Antibody variants against the chaperone NapD from Halomonadaceae

Target sequence: MNDNNIHISSLLVQLQPERIETISERCLAFDQAEIHATDPCGKMILVLETPGQQEILEFIDWLQSEKGVLSVSLVYHHVESAQELEQEIDAGEPASDIPTVQIMEAT

Starting antibody Fv, numbered sequentially along each chain: VH: QVQLVQSGAEVKKPGSSVKVSCKASGYTFTIYTIHWVRQAPGQGLEWIGVIFPLEGDAAYNQKFKGRATITADKSTSTAYMELSSLRSEDTAVYYCARYYRDGGKFSLGLGVWGQGTLVTVSS VL: QIQLTQSPSSLSASVGDRVTITCSASSSSYWMYWYQQKPGKAPKAWIYKNSNLLSGVPSRFSGSGSGTDYTLTISSLQPEDFATYYCQQNYGGSATFGGGTKVEIK

Co-folded model of the target and the binder:
């Protein structure tokens, strides 16, 4: 995938319930990872923000190797480019319900 | 308020050991790692290792394997770093540090630092 | 382990100058972090995930880069910017710091 892209992905993780806290701690050691939700039955939703798809695959491979992880499924994957972010101020963009951040702020 | 408070300065002889403490407060101790970083006089920051307090396992910079031991006491919310077989080049300020996260989403870097502990190794 | 090489190790510049500090990683990096450290003080987190400023960091600071090459830029150097700046990378709990860049005001 192109450089300068941001990959946003969601992983559905099924864990042994007694491993939820340990796996949470270990996932948070990765800069790209956020725990979005957990439940007591051992389901966990992770959100990753990575510079590429390879980083998602490496994270999944690591997580599947952890004790008590029963399955890891990629359930959402969105690629956002730096060009799309900079284009938010372009008057030619069609009307959209996606918010636009104005770049003309003096910064 | 999230704080890391370290033990006081130490003067040690070559060949001895030092154990620096880092008491955490203002957050749930077991859900964040604690990193140890040192800085020799006039030098840069050098990572020593990290502790995962929930299960008590640690990982180390290879340079310090065999000499550094990082531990945690959940009952007192305190992390420890012990460095053995001290040499003069181990003279440094030793820091503990924790990540700061925005709403649990992603890391803002090592945002919480202890005040530092000067360890001087001299005869 | 990834090694981070900062350049230059020190520099002197005048108030108002544009200052650029580089950090090169020995292999492709995920996210780069920057720290400001003043003498006698612990480092302060300054820039996270390549380009994002922490709260309270002046807008004259910026970060950029990807892959192996990263920069911290001060668009108009101020006297309070005298400090040493470190790049840092974290992956799976391991942290690596660059050697630092000392910025001195002429």
């Amino acid at each position: 995938m192109n450089d300068n892209n941001i990959h946003i992905s969601s992983l559905l993780v099924q864990l042994q319930p007694e491993r939820i806290e340990t796996i949470s701690e270990r996932c948070l050691a990765f800069d790209q990872a956020e725990i979005h939700a957990t439940d007591p039955c051992g389901k966990m939703i992770l959100v990753l923000e990575t510079p590429g798809q390879q980083e998602i695959l490496e994270f999944i491979d690591w997580l599947q190797s952890e004790k008590g992880v029963l399955s890891v499924s990629l359930v959402y994957h969105h690629v956002e480019s730096a060009q799309e972010l900079e284009q938010e101020i372009d008057a030619g963009e069609p009307a959209s319900d996606i918010p636009t951040v104005q770049i003309m702020e003096a910064t | 308020q999230v704080q890391l408070v370290q033990s006081g300065a130490e003067v040690k002889k070559p060949g001895s050991s030092v154990k620096v403490s880092c008491k955490a407060s203002g957050y749930t101790f077991t859900i964040y790692t604690i990193h140890w970083v040192r800085q020799a006089p006039g030098q840069g920051l050098e990572w020593i290792g990290v502790i995962f307090p929930l299960e008590g396992d640690a990982a180390y910079n290879q340079k310090f394997k065999g000499r550094a031991t990082i531990t945690a006491d959940k009952s007192t919310s305190t992390a420890y770093m012990e460095l053995s077989s001290l040499r003069s080049e181990d003279t440094a300020v030793y820091y503990c540090a924790r990540y700061y996260r925005d709403g649990g989403k992603f890391s803002l870097g090592l945002g919480v630092w202890g005040q530092g502990t000067l360890v001087t190794v001299s005869s | 382990q990834i090694q981070l090489t900062q350049s230059p190790s020190s520099l002197s510049a005048s108030v108002g100058d544009r200052v650029t500090i580089t950090c090169s990683a020995s292999s492709s990096s995920y996210w780069m972090y920057w720290y400001q450290q003043k003498p006698g003080k612990a480092p302060k987190a300054w820039i996270y995930k390549n380009s994002n400023l922490l709260s309270g960091v002046p807008s004259r600071f910026s970060g950029s880069g990807s892959g192996t090459d990263y920069t911290l830029t001060i668009s108009s150097l101020q006297p309070e910017d005298f400090a040493t700046y470190y790049c840092q990378q974290n992956y799976g709990g391991s942290a690596t710091f660059g050697g630092g860049t000392k910025v001195e005001i002429k």

All structures and outcomes here are computed, so each verdict comes from a prediction rather than an assay.

1. Do the heavy-chain substitutions H:Y99F and H:F106R improve predicted binding over the starting antibody, or are they a liability? They improve it greatly. H:Y99 has no steady contact, whereas H:F99 packs against target A29 and D31 (target residues carry no prefix). H:F106 only grazes E49, but H:R106 forms a salt bridge with it and a backbone hydrogen bond to E34. The pose shifts: H:S107 meets D31, light-chain L:W31 leaves it, and H:E55 loses its salt bridges to R19 and R26. A positive charge plausibly suits this acidic patch, though neither CDR-H3 substitution can be credited alone. This design becomes the template, the base for further substitutions.

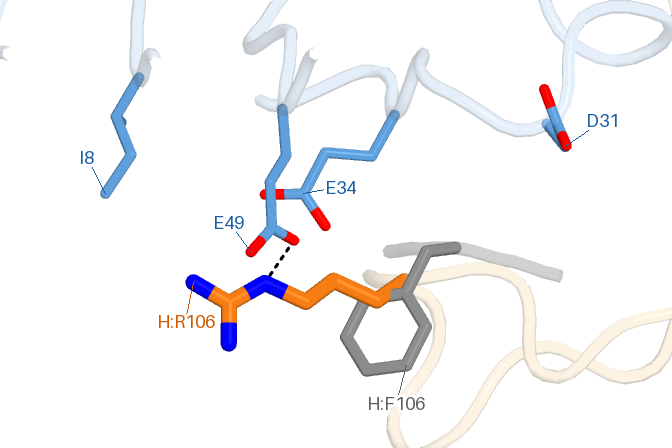
H:F106R with target I8, D31, E34 and E49, showing the old side chain in gray, the new one in orange and the target residues in blue. Only one of the repeated predictions is pictured each time, with dashes for its possible hydrogen bonds; only those that persist from model to model count as bonds in the text.

2. What is the net effect on predicted binding when the template is altered to give the H:K105V variant? A net gain. The CDR-H3 lysine rests against E34, while valine touches both E34 and H36 on a target strand. Elsewhere, H:R106 gains packing against E34, and L:S29 a hydrogen bond to target E55. The lysine makes no salt bridge despite its acidic neighbor, so a compact, branched side chain may fit at little electrostatic cost. H:V105 joins the template.

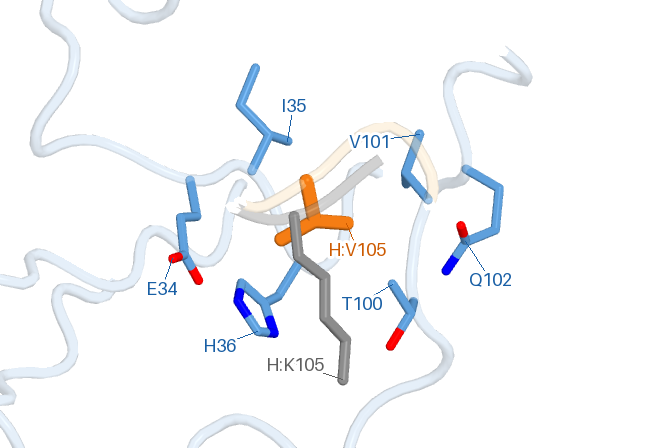
H:K105V with target E34, I35, H36, T100, V101 and Q102, the old binder laid onto the new pose.

3. Is predicted binding lost with H:F99Y and H:G104Y? Yes, it declines sharply. In the template, H:F99 lies against A29 and D31, and H:G104 has no steady contact. The variant cannot be placed reliably on the target, so its contacts are unknown. The restored hydroxyl at H:99 could be awkward to bury, or CDR-H3 could need glycine's flexibility at H:104, but this design cannot separate the two. Neither substitution is kept.

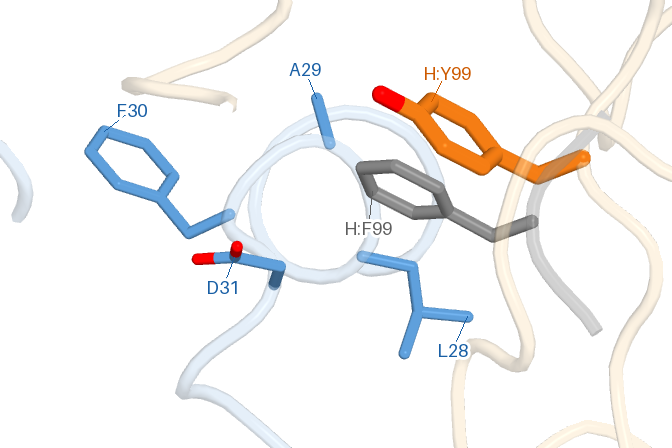
The H:F99Y site with target L28, A29, F30 and D31.

4. Does L:Y33D improve modelled binding, or is it a liability? Neither; it's about neutral. The CDR-L1 tyrosine packs against D31 and hydrogen-bonds to it, whereas aspartate puts a like charge beside it. The pose shifts, taking H:F99 off A29 and D31, and L:N90 off D31. In exchange, L:Y91 meets F30, while L:K49 and L:G93 hydrogen-bond to the backbone of D31 and A29, respectively. These new contacts may offset the losses and the repulsion. The template keeps L:Y33.

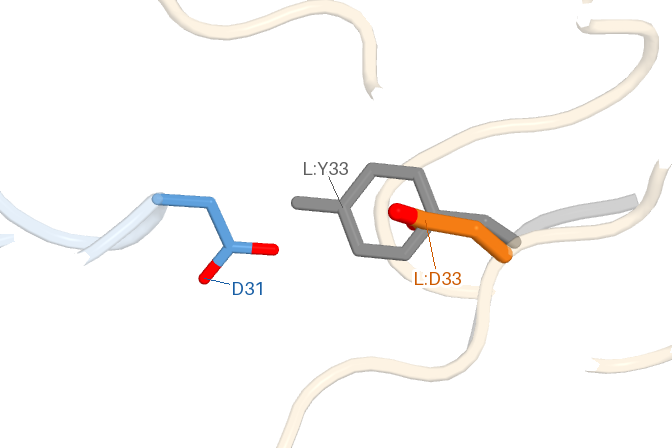
L:Y33D with target D31.

5. What is the net effect of giving the template L:Y30G and L:G93F? A net gain in predicted binding. L:G93 in CDR-L3 hardly reaches A29, but phenylalanine settles against A29, F30 and W62. In CDR-L1, position L:30 only skims target P51 and E55 with either residue, and L:S29 loses its contacts with that glutamate as the pose shifts. Covering a hydrophobic patch with an aromatic ring is a plausible source of the gain, although L:Y30G may contribute. Both substitutions enter the template.

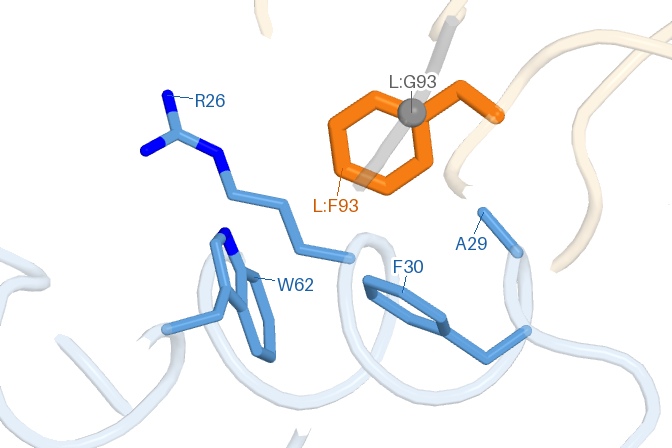
L:G93F with target R26, A29, F30 and W62.

6. Is computed binding lost with H:D102Y? Yes, it falls steeply. H:D102 in CDR-H3 sits against P94 in a target loop, and the tyrosine variant has no dependable pose to compare with it. The large ring may not fit where the short aspartate does, or it may disturb the shape of CDR-H3. The template is unchanged.

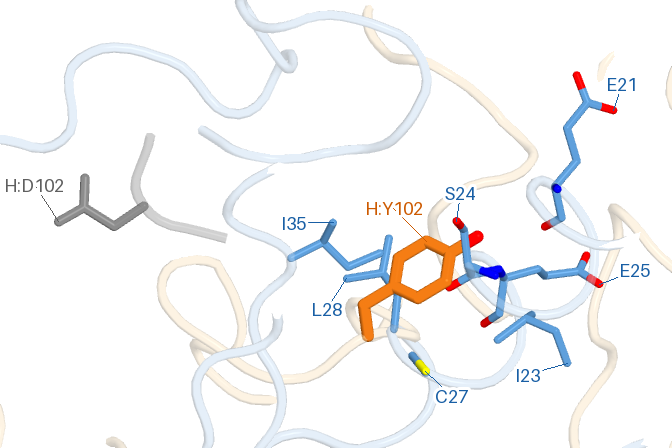
H:D102Y with target E21, I23, S24, E25, C27, L28 and I35, the variant laid onto the earlier design's pose.

7. Do L:Y33L and L:S51Y improve predicted binding, or are they a liability? They're a serious liability. Leucine gives up the tyrosine's hydrogen bond to D31 and most of its packing. L:S51 in CDR-L2 has no steady partner, while L:Y51 reaches A82. The pose moves and H:V105 loses H36. Since design 4 tolerates the loss of L:Y33, that loss alone is an incomplete explanation; leucine in particular, the new bulk at L:51, or their combination may be responsible. Neither is carried forward.

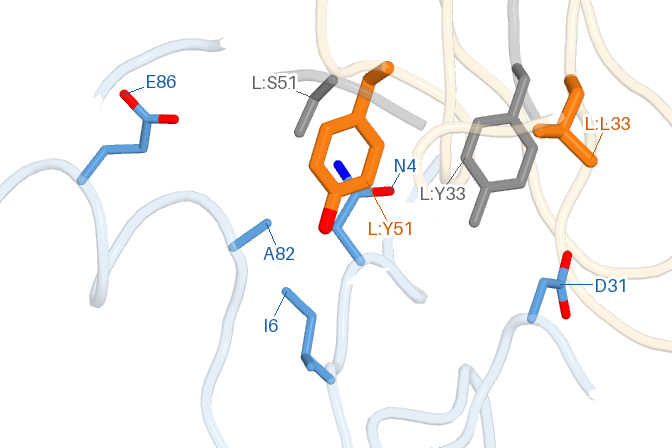
L:S51Y and L:Y33L with target N4, I6, D31, A82 and E86.

8. What is the net effect when the template takes on H:F52R and L:G92I? A large loss in predicted binding. H:F52 in CDR-H2 lies across E25, R26 and A29 on a target helix, and L:G92 in CDR-L3 brushes A29 and F30. No trustworthy pose emerges for the variant. Arginine could be repelled by R26, and isoleucine could crowd a space that suits glycine, but both ideas are inferred from the template, which stays as it is.

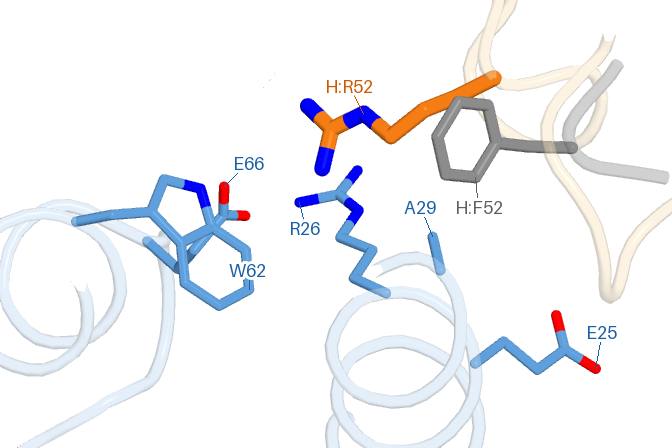
The H:F52R site with target E25, R26, A29, W62 and E66.

9. Is modelled binding lost with H:I31V and L:Y33F? No, it's roughly preserved. H:I31 in CDR-H1 makes only glancing contact with E25, L28 and P99, and valine still brushes E25 and L28. L:F33 keeps the ring against D31 but cannot form the hydrogen bond. That bond therefore seems dispensable, perhaps because L:N90 also offers one to D31 in the template. Neither substitution is adopted.

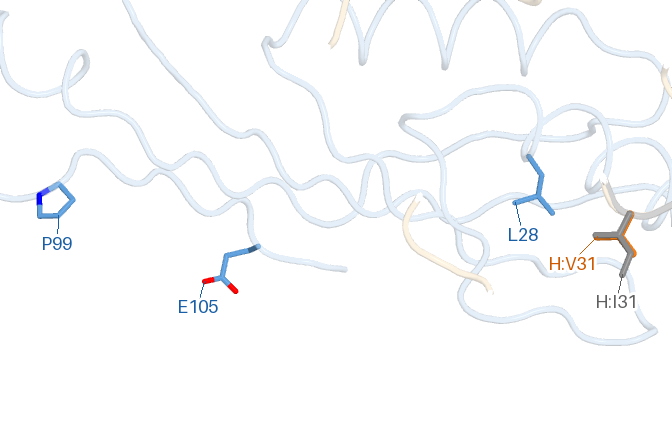
H:I31V with target L28, P99 and E105.

10. Do H:T33A and H:L54A improve predicted binding, or are they a liability? Neither; together they're about neutral. Position H:33 in CDR-H1 is marginal to the interface before and after. In CDR-H2, H:A54 loses leucine's contact with T22 but retains the packing against E21 and the backbone hydrogen bond to E25. H:T30 gains a hydrogen bond to E21, and R26 trades H:F52 for L:F93 as a packing partner. The larger side chains appear to add little that small adjustments cannot replace. The template is retained.

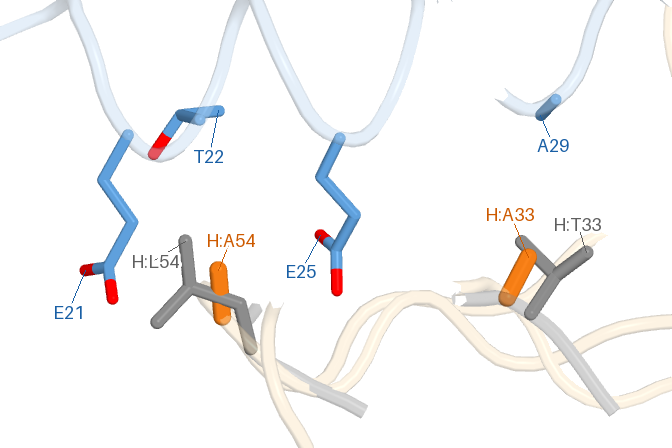
H:L54A and H:T33A with target E21, T22, E25 and A29.

11. What is the net effect of altering the template to give the H:F52K variant? A large loss in computed binding. The ring that covers E25, R26 and A29 is gone, and the variant's placement is too uncertain to read contacts from. Unlike design 8, this design isolates H:52. Both results fit the idea that this helix face prefers a flat, nonpolar partner to a flexible, positive one, even with E25 nearby. H:F52 stays.

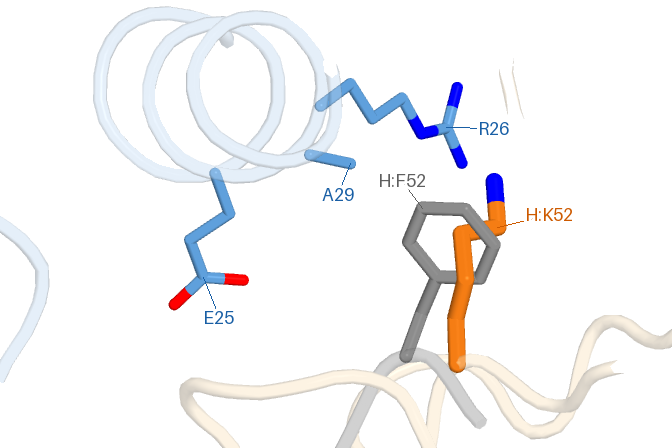
The H:F52K site with target E25, R26 and A29.

12. Is predicted binding lost with H:V105G? No, it's essentially preserved. Valine packs against E34 and H36, while glycine only skims A33 and E34. The pose shifts, and packing also lapses between H:R101 and L28 and between H:R106 and E34. The contacts do not explain why this costs so little. The gain in design 2 may owe as much to removing lysine as to adding valine. The template keeps H:V105.

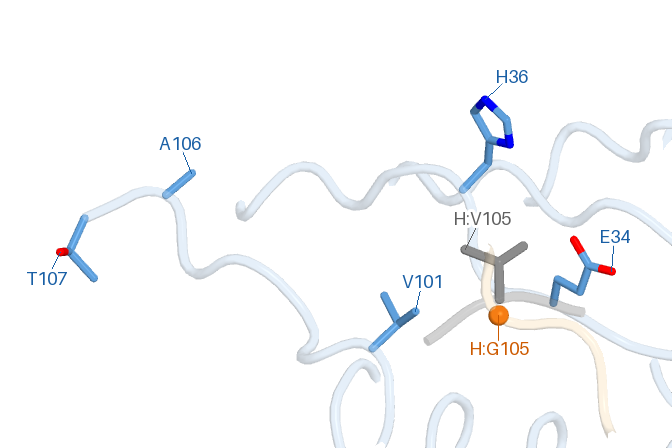
H:V105G with target E34, H36, V101, A106 and T107.

13. Do H:F99L and H:R106P improve modelled binding, or are they a liability? They're a liability. Leucine only grazes L28, A29 and D31, in place of the ring's packing against A29 and D31. Proline gives up arginine's salt bridge to E49 and its contact with E34, and neighboring H:V105 loses H36. Looser packing, the missing charge and proline's backbone restraint could each contribute. Both substitutions are dropped.

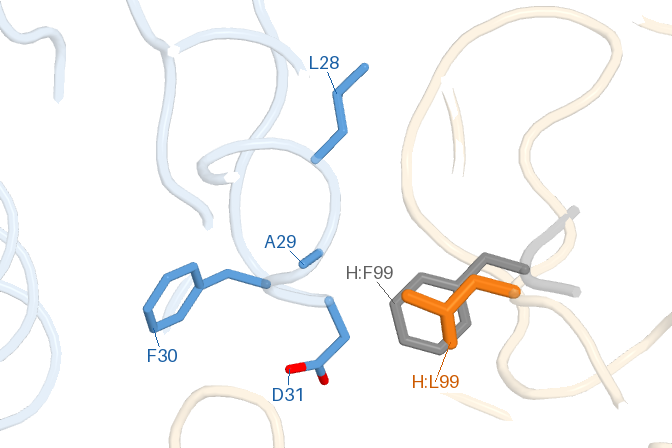
H:F99L with target L28, A29, F30 and D31.

14. What is the net effect of combining H:Y100G with H:V105G? A net loss in predicted binding. H:Y100 in CDR-H3 rests against P94 and D97, and glycine there has no steady contact. The other changes repeat design 12: a shifted pose, little contact at H:105, and less packing by H:R101 and H:R106. Because H:V105G alone is about neutral, the loss points to H:Y100G, at least in this combination. The ring probably helps hold the target loop, and the template keeps both residues.

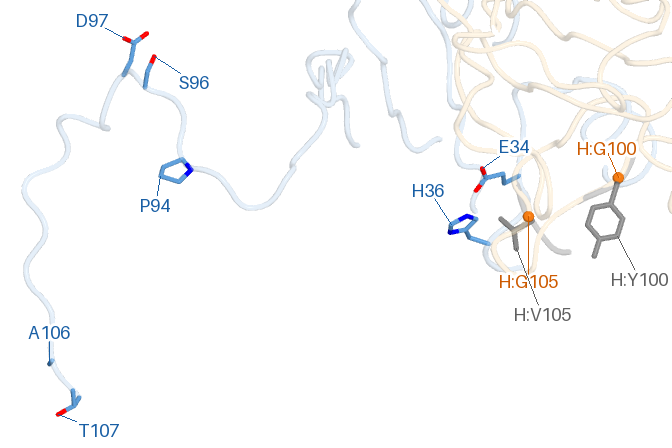
H:V105G and H:Y100G with target E34, H36, P94, S96, D97, A106 and T107.

15. Is computed binding lost with H:I31E and H:E55L? Yes, it declines. Like isoleucine, H:E31 makes only faint contact with E25 and L28, but it brings a negative charge toward E25. In CDR-H2, H:L55 still lies against T22 but lacks glutamate's hydrogen bond to it. Either charge repulsion or the missing bond could account for the decline. Neither substitution is kept.

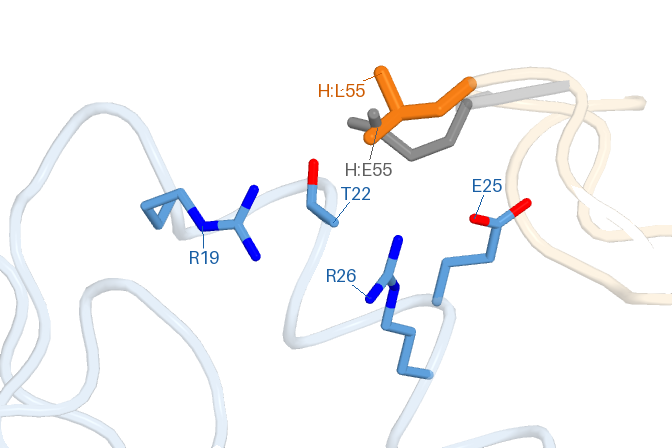
H:E55L with target R19, T22, E25 and R26.

16. Do H:E55R and H:S107Y improve predicted binding, or are they a liability? They're a major liability. H:R55 still touches T22, but loses the hydrogen bond and places a positive charge near R19. H:Y107 in CDR-H3 meets D31 as serine does, with much more bulk. In the shifted pose, H:F99 trades D31 for L28 and L:F93 gains R26, while H:V105 and H:R106 come away from H36 and E34, respectively. Repulsion and crowding are both plausible causes. The template is unchanged.

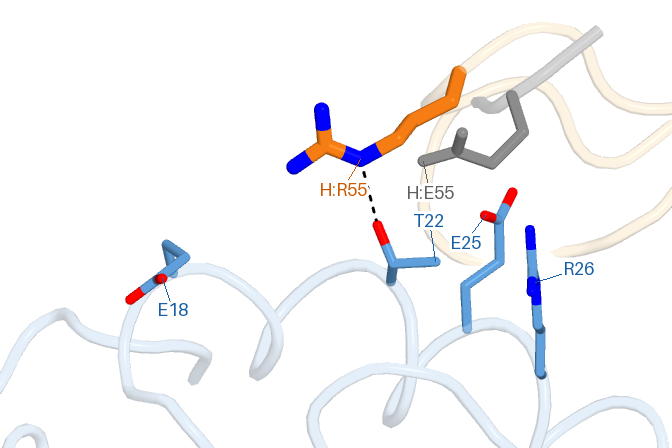
H:E55R with target E18, T22, E25 and R26.

17. What is the net effect when the template becomes the L:W31S variant? A large loss in predicted binding. The CDR-L1 tryptophan spreads over I6, E49, T50 and P51 and hydrogen-bonds to the E49 backbone, whereas serine merely brushes D31. The pose shifts, breaking the salt bridge from H:R106 to E49 and parting H:V105 from H36, although L:K49 gains a hydrogen bond to the D31 backbone. The indole seems to be an anchor that also keeps CDR-H3 aligned with the target. L:W31 stays.

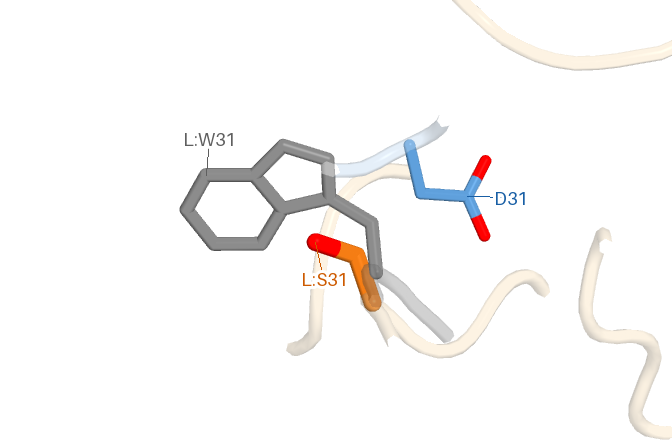
L:W31S with target D31, the old binder laid onto the new pose.

The best overall is design 5, which carries H:Y99F, H:K105V, H:F106R, L:Y30G and L:G93F. It has a confidently modelled interface and is predicted to bind far better than the starting antibody.

Its sequence: VH: QVQLVQSGAEVKKPGSSVKVSCKASGYTFTIYTIHWVRQAPGQGLEWIGVIFPLEGDAAYNQKFKGRATITADKSTSTAYMELSSLRSEDTAVYYCARFYRDGGVRSLGLGVWGQGTLVTVSS VL: QIQLTQSPSSLSASVGDRVTITCSASSSSGWMYWYQQKPGKAPKAWIYKNSNLLSGVPSRFSGSGSGTDYTLTISSLQPEDFATYYCQQNYGFSATFGGGTKVEIK

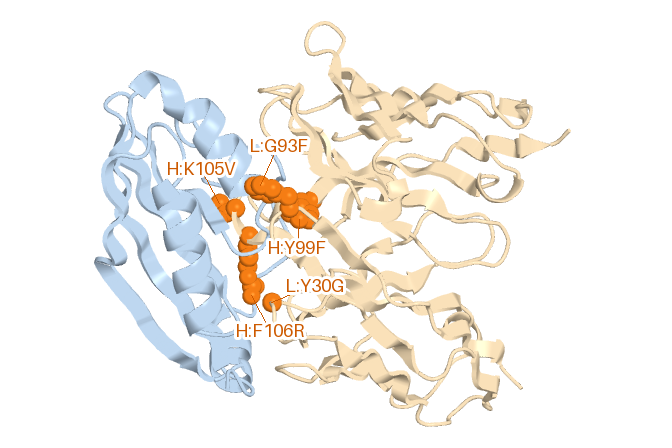
The whole final complex, with the target in pale blue, the binder in pale orange and the side chains that differ from the start as orange spheres.

Against NapD, the predictions favor aromatic side chains at the main packing sites. The clearest cases are L:W31 against I6 and the stretch from E49 to P51, and H:F52 across the helix at E25, R26 and A29. Paired substitutions also support H:Y100 against P94 and D97, H:F99 against A29 and D31, and L:F93 against A29, F30 and W62. Around these rings, the predictions favor short H:D102 beside P94 and, again on paired evidence, positive H:R106 opposite E49 and hydrogen-bonding H:E55 at T22.

There is more latitude at H:105, where valine beats lysine and glycine does about as well as valine, and at L:33, which accepts phenylalanine or aspartate. Smaller side chains are also tolerated at H:31, H:33 and H:54. The predictions argue against shrinking L:W31, putting a positive charge at H:52, or placing tyrosine at H:102. Less certainly, they disfavor like charges near target R19 or E25, leucine at L:33, and added bulk at H:104, H:107, L:51 or L:92.